Designing a nanobody against a Streptomyces iron-containing alcohol dehydrogenase

Target, an iron-containing alcohol dehydrogenase from an unclassified Streptomyces (possibly a single domain of it): MTFTYEALPMRVLFGAGSLGQLPQEADRLGLGRLLVLSTPGQRPLAERAAGLLGPTCAGLFGEARMHVPVEIADAARAAARDAGADGCLAIGGGSTVGLGKAAARDTGLPVIASAHSSPMP

Starting nanobody, numbered sequentially along the chain rather than by an antibody scheme: EVQLVESGGGLVQPGGSLRLSCAASDYLSRFIVMGWYRQAPGKGREFVAAIYRDGSTNYADSVKGRFTISRDNSKNTVYLQMNSLRAEDTAVYYCAALRRSYISPMYWGQGTQVTVSS

The two are predicted to dock like this:
């Protein structure tokens, strides 16, 4: 089952194969330069998203961590600024969404969130 | 600074083949993804194919079975073999890459024209 909801400035993408919809979702929101965010563990998924985004990918920041340390939030904000990002794409789970919110707080950058749960072993 | 240089574009008949090349100014092992994107007149740039550091690949549905992305690490070059070309494949083809780094900007080539006459 695939669904999408929109909570401005955040949008959640959910379900298998939903990465292929990322360019269309970014275009719908008027976003052309997304900084892709992930944890180190979800970096392979973020890399695939970056490849699919192509011109819409401004860059990748793969150091999201739980509780969003201030230094990580500052680094993500700097990365977004340096890449000329007009939004963030949070890949993975709550840590990357939290990072996106923290990076957006002072800049107003919208965040597209991919709610993706990993199976627990 | 990474430089990407595309070559191999040209004019070809429908059903024909072309092989595009993208020479990188750095070792391919330093990229997490490299890919091909295309822009037809009056349209936005769209995804065609990508190859990832682990060797896996992705293709747009419109080119699956006709196009093959590959790489030659010894030549720092990524290829796009385009078979069974159609008029709708007419576009400027761009090579792009993300380098493996803490903050990975997207690097772009200048593009090569592919024209399929119909």
């Amino acid at each position: 089952m695939t669904f999408t909801y929109e909570a401005l400035p955040m949008r959640v993408l959910f379900g298998a194969g939903s990465l292929g919809q990322l360019p269309q979702e970014a275009d719908r929101l008027g976003l052309g330069r997304l900084l892709v965010l992930s944890t180190p563990g979800q970096r392979p998924l973020a890399e695939r998203a970056a490849g699919l985004l192509g011109p819409t990918c401004a860059g990748l920041f793969g150091e999201a961590r739980m509780h969003v340390p201030v230094e990580i939030a500052d680094a993500a904000r700097a990365a977004a600024r340096d890449a000329g990002a007009d939004g963030c794409l949070a890949i993975g789970g709550g840590s990357t969404v939290g990072l996106g919110k923290a990076a957006a707080r002072d800049t107003g950058l919208p965040v597209i969130a991919s709610a993706h749960s990993s199976p627990m072993p | 600074e990474v430089q990407l240089v595309e070559s191999g574009g040209g004019l070809v008949q429908p059903g024909g083949s072309l092989r595009l090349s993208c020479a990188a100014s750095d070792y391919l092992s330093r990229f997490i993804v490299m890919g091909w994107y295309r822009q037809a007149p009056g349209k936005g740039r769209e995804f065609v194919a990508a190859i990832y550091r682990d060797g896996s690949t992705n293709y747009a549905d419109s080119v699956k079975g006709r196009f093959t992305i590959s790489r030659d690490n010894s030549k720092n070059t990524v290829y796009l073999q385009m078979n069974s070309l159609r008029a709708e494949d007419t576009a400027v083809y761009y090579c792009a890459a993300l380098r493996r780094s803490y903050i990975s900007p997207m690097y772009w080539g200048q593009g090569t024209q592919v024209t399929v006459s119909s």

All structures and binding outcomes here are computed predictions, with no affinity measurements behind them.

Round 1. Y52V, in CDR2 of the starting nanobody, is predicted to diminish binding. The tyrosine rests against R48 on a target helix, and with valine the complex cannot be modelled reliably. A short, branched side chain probably lacks the reach to cover that arginine. The starting design remains the reference.

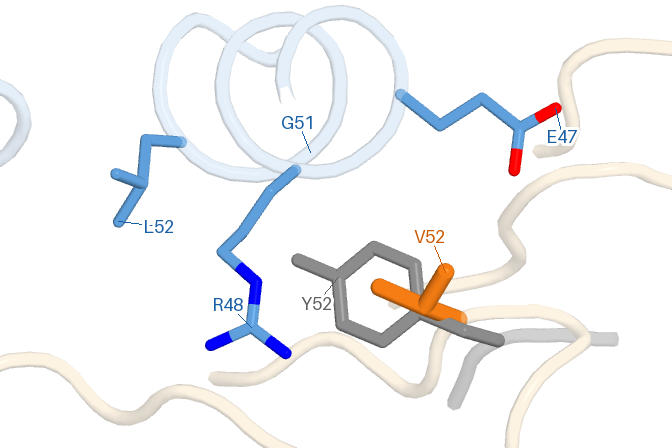
Y52V near target E47, R48, G51 and L52, with the old side chain in gray, the new one in orange and target residues in blue. Each close-up shows one of several predicted models, with close polar atoms joined by dashes; a bond that most other predictions lack is treated as absent in the text.

Round 2. Y102N, in CDR3, is expected to reduce affinity. The tyrosine ring lies against target F61 and E63, whereas the asparagine variant has no dependable binding position. A small polar amide is likely a poor substitute for a broad ring beside a phenylalanine, and Y102 stays.

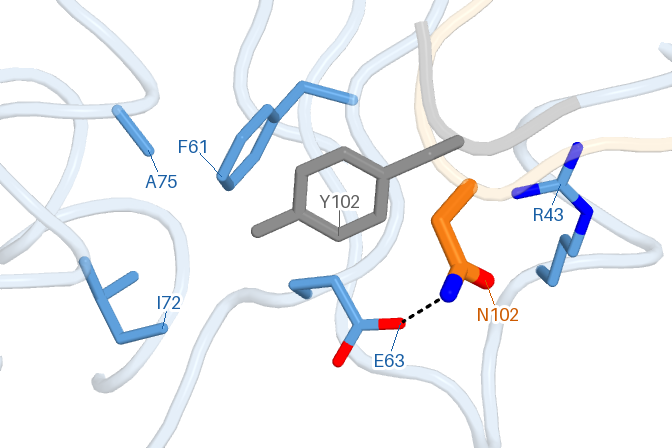
Y102N with target R43, F61, E63, I72 and A75.

Round 3. The neighbouring CDR3 mutation, I103T, is predicted to diminish binding. Isoleucine sits against a hydrophobic patch formed by target F61 and A79. Threonine keeps the branching but brings a hydroxyl to that patch, which may be why its placement on the target becomes uncertain. The reference is unchanged.

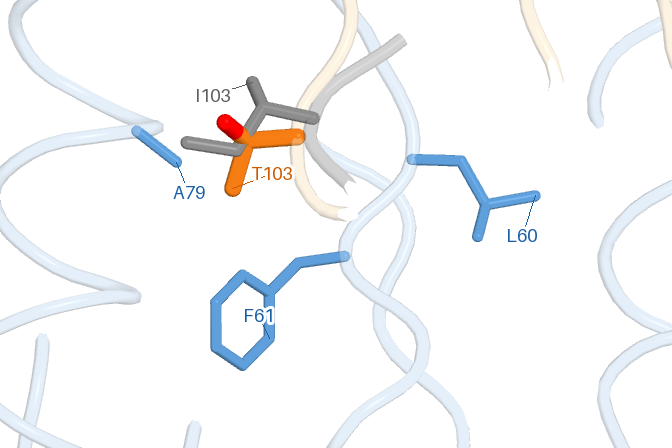
I103T with target L60, F61 and A79.

Round 4. With S104N, also in CDR3, affinity is expected to fall sharply. The serine's backbone hydrogen bonds to the backbone of L60 in a target strand, and the mutant yields no trustworthy complex. Asparagine could make the same backbone bond in principle, so its larger side chain may simply not fit where the chains come so close. Serine is retained.

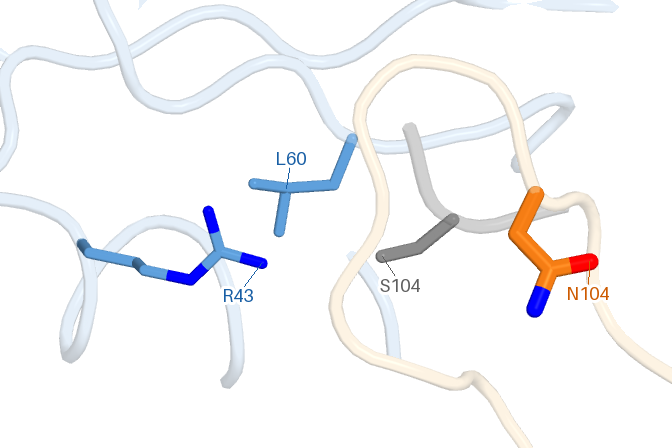
S104N with target R43 and L60.

Round 5. N58D, in CDR2, is expected to enhance affinity. Asparagine only grazes target L52, while aspartate settles against it and forms a salt bridge with target R48. Binder S56 loses its hydrogen bond to that arginine, but the charge pair appears to be worth more. This design becomes the reference.

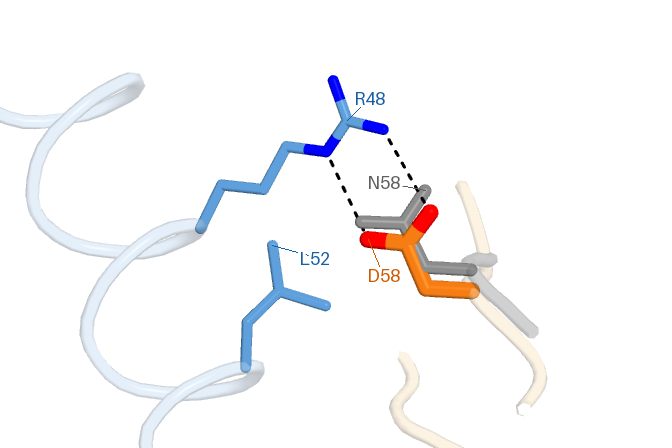
N58D with target R48 and L52.

Round 6. Y102W leaves predicted binding about the same. Tryptophan keeps the contacts with target F61 and E63, reaches A75 and adds a backbone hydrogen bond to G62. The site evidently accepts either large aromatic, though the extra contacts bring no clear gain. The reference keeps tyrosine.

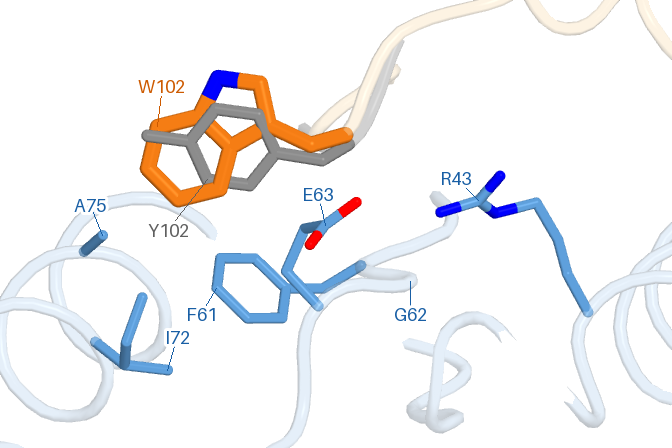
Y102W with target R43, F61, G62, E63, I72 and A75.

Round 7. L98A, in CDR3, is predicted to diminish binding greatly. The leucine meets target L60, and once it is cut back to a methyl group no convincing docked arrangement emerges. Alanine presumably leaves a gap in this hydrophobic contact, so the mutation is dropped.

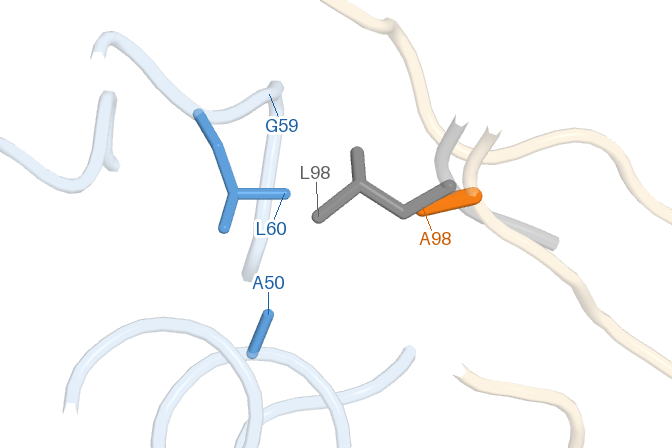
L98A with target A50, G59 and L60.

Round 8. P105I, in CDR3, is predicted to boost binding. Both residues merely brush target A58 and G59, so the local contacts do not explain it. Elsewhere, binder Y102 now reaches target A75, and binder S104 gains a hydrogen bond to target R43. Removing proline's backbone constraint may let the loop seat better. I105 joins D58 in the reference.

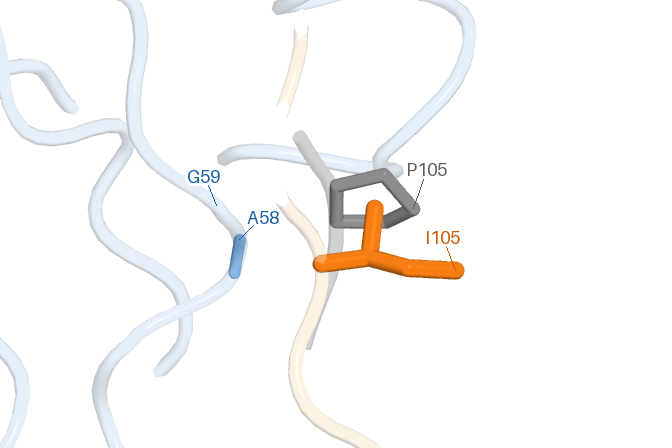
P105I with target A58 and G59.

Round 9. I32A and V33Y in CDR1, together with Y52R, are expected to reduce affinity. A32 still touches target E47, Y33 shifts from E47 to G51, and R52 puts a positive charge beside target R48. Binder S104 gains contact with L60, but binder F47 leaves G51, D58 no longer lies snugly against R48, and S101 loses its backbone hydrogen bond to R43. Charge repulsion is a plausible cause, though the mutations cannot be judged separately. None is kept.

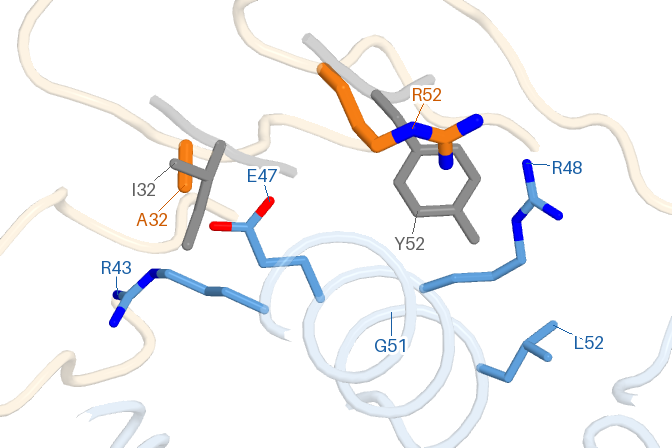
Y52R and I32A with target R43, E47, R48, G51 and L52.

Round 10. Combining Y52H, D58A and L98W is predicted to diminish binding severely. In the reference, Y52 and D58 engage target R48 and L98 meets target L60, but the mutant cannot be placed with any certainty. Alanine cannot make the salt bridge, and tryptophan may be too bulky, yet the blame cannot be assigned to any one change. The reference stands.

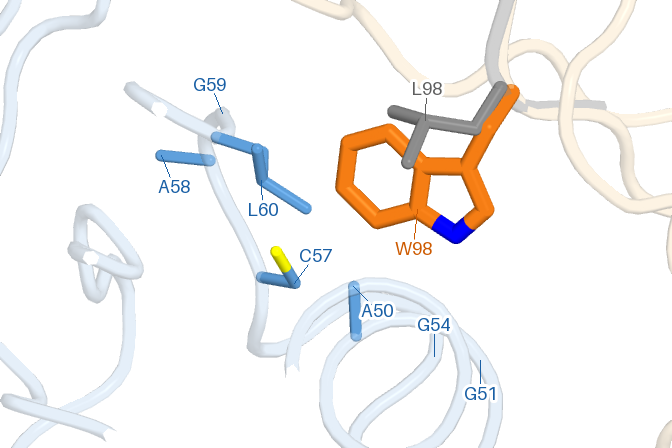
L98W with target A50, G51, G54, C57, A58, G59 and L60.

Round 11. On its own, V33F is expected to reduce affinity. Valine contacts target E47, whereas the phenylalanine lies over A50 and G51 farther along the helix. Binder L98 loses target L60 and binder Y102 loses target A75, suggesting that the ring disturbs CDR3 in this background. The mutation is not adopted.

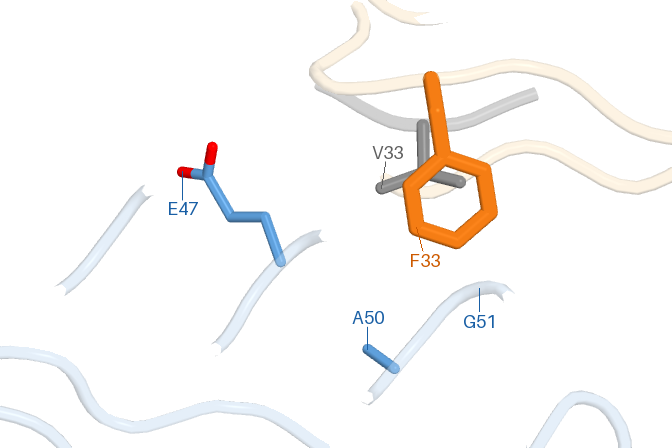
V33F with target E47, A50 and G51.

Round 12. A large drop in binding is predicted for S104F. The ring contacts target G59 and L60, but the hydrogen bond to R43 and the backbone bond to L60 both disappear. Binder S101 also loses its bond to R43, Y102 leaves E63, and D58 sits less closely against R48. As with asparagine, a larger side chain seems to be unwelcome here, so serine stays.

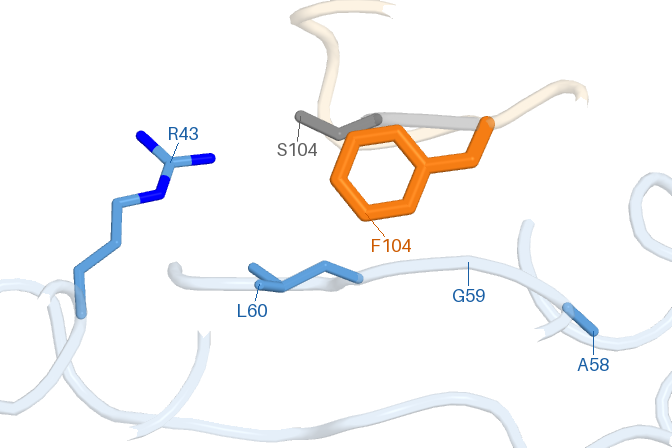
S104F with target R43, A58, G59 and L60.

Round 13. L98M is expected to enhance affinity. Leucine contacts target L60, and methionine extends that contact to A50 and G59. Binder Y52 also picks up target E47, while binder M106 loses target C57. A long, flexible hydrophobic chain probably fills the space between the target's helix and strand better. M98 enters the reference.

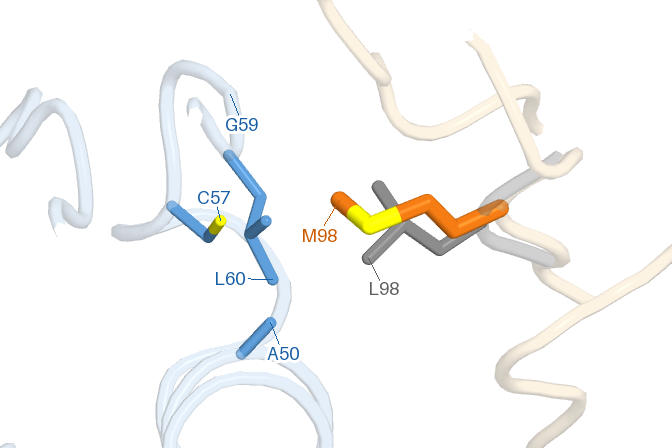
L98M with target A50, C57, G59 and L60.

Round 14. Y52F is predicted to diminish binding. Without the hydroxyl, the ring still meets target R48 but no longer E47. Binder S56 regains its hydrogen bond to R48, while V33 loses E47, D58 loses L52 and M98 loses G59. The cost may come from this wider loosening more than from the hydroxyl itself. Tyrosine is retained.

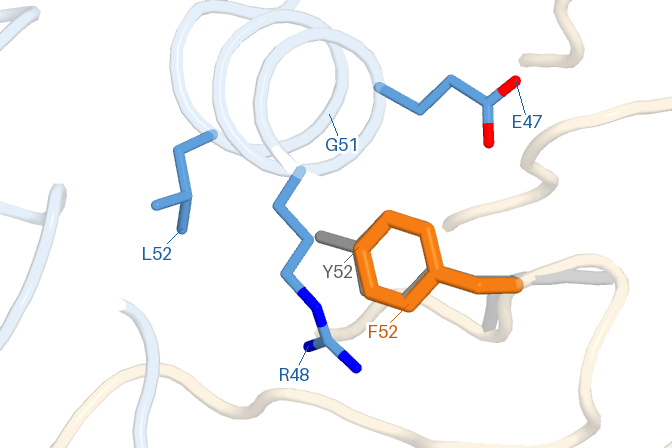
Y52F with target E47, R48, G51 and L52.

Round 15. R30N, in CDR1, makes little difference to expected affinity. Neither residue has a lasting contact with the target, which fits a position outside the interface. The reference keeps arginine.

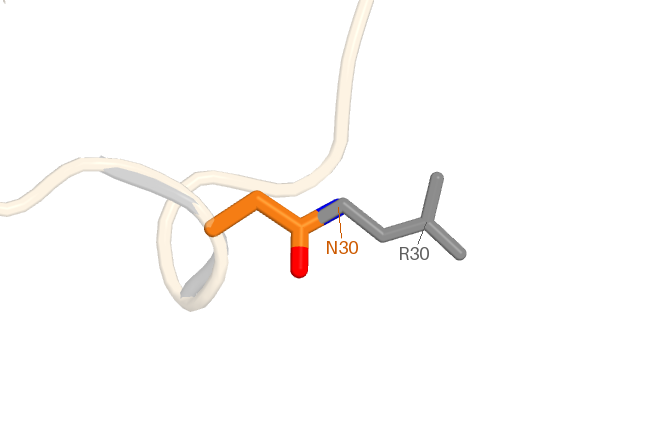
R30N, with no target residue close enough to be drawn.

Round 16. Predicted binding is essentially unchanged by I105T. Threonine, like isoleucine, only skims target A58 and G59. That supports the idea that the earlier gain came from removing proline, with little owed to hydrophobic contact. I105 stays.

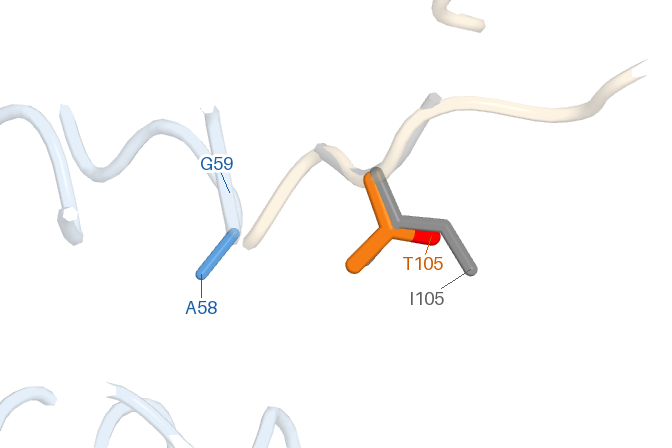
I105T with target A58 and G59.

Round 17. Y52L is expected to leave affinity about where it is. Leucine keeps the contact with target R48 and gives up E47, so neither a ring nor a hydroxyl is essential. It reaches farther than valine, but its own contacts do not explain why it fares better than phenylalanine. The reference is unchanged.

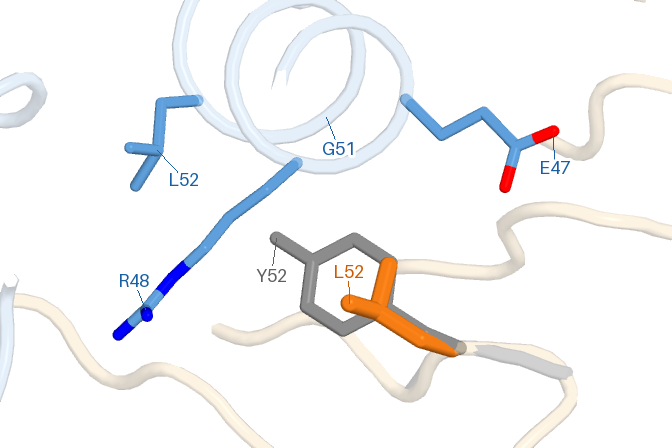
Y52L with target E47, R48, G51 and L52.

Round 18. Together, I32A, V33F and I103V are predicted to boost binding. A32 keeps target E47, F33 spans E47, A50 and G51, and V103 holds F61 and A79 without threonine's polarity. Binder R100 now lies against E47 and forms a salt bridge with it, and M106 gains contact with G54, while Y52 loses E47 and M98 loses G59. V33F was unfavorable alone in an earlier reference, so context appears to matter. The smaller residue at 32 may make room for F33 or R100, but no single mutation can take the credit. All three enter the reference.

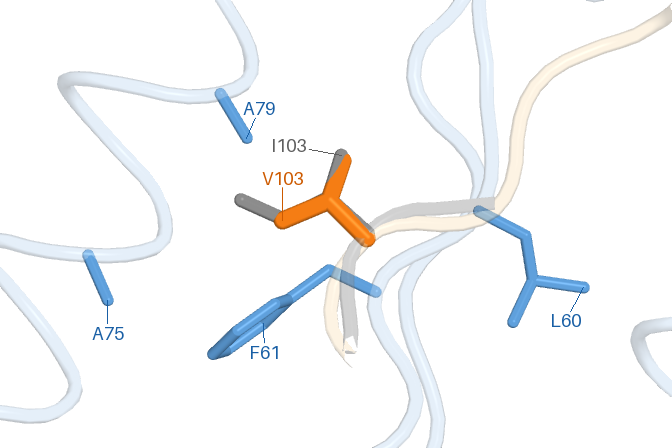
I103V with target L60, F61, A75 and A79.

Round 19. A32Y is expected to reduce affinity. Tyrosine adds target R43 to the E47 contact, and binder M98 recovers G59. However, binder R100 loses its contact and salt bridge with E47, also moving away from the like-charged R43. The ring seems to displace R100, at a cost the new contacts do not repay. Alanine stays.

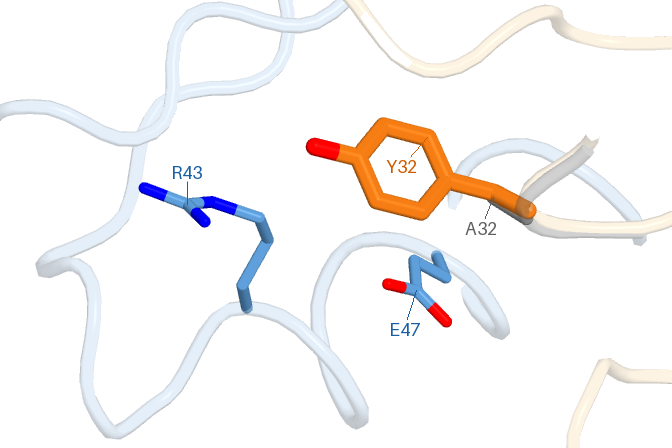
A32Y with target R43 and E47.

The best design is the reference from round 18, carrying I32A, V33F, N58D, L98M, I103V and P105I. It is predicted to bind far more strongly than the starting nanobody, and its interface is modelled with confidence.

Final sequence: EVQLVESGGGLVQPGGSLRLSCAASDYLSRFAFMGWYRQAPGKGREFVAAIYRDGSTDYADSVKGRFTISRDNSKNTVYLQMNSLRAEDTAVYYCAAMRRSYVSIMYWGQGTQVTVSS

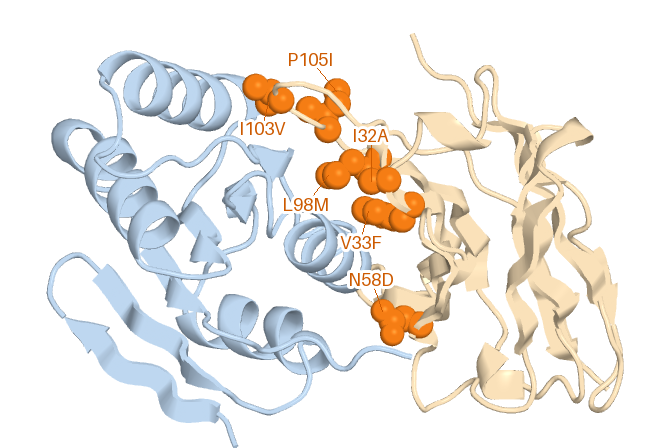
The final complex, with the target in pale blue, the binder in pale orange and side chains that differ from the start as orange spheres.

Along the target helix, the predictions favor complementary charges: binder D58 for target R48, and binder R100 for target E47. Binder position 52 does best with tyrosine or leucine against R48. A small residue at 32 goes well with F33, which covers target A50 and G51. The framework contributes too, although it was never varied: Y37 hydrogen bonds to the backbone of target G51, F47 covers G51 and L52, and R45 and W108 meet the loop around P55.

Along the target strand, the predictions favor a close-fitting CDR3. That means methionine at 98 against target A50 and L60, a large aromatic at 102 against F61 and E63, and valine or isoleucine at 103 against F61 and A79. Position 104 needs a small residue, with serine bonding to target R43 and the L60 backbone, while 105 accepts isoleucine or threonine.

The choices to avoid, on these predictions, are anything bulkier than serine at 104, alanine at 98, small polar residues at 102 or 103, proline at 105, valine or phenylalanine at 52, tyrosine at 32, and probably a positive charge beside target R48.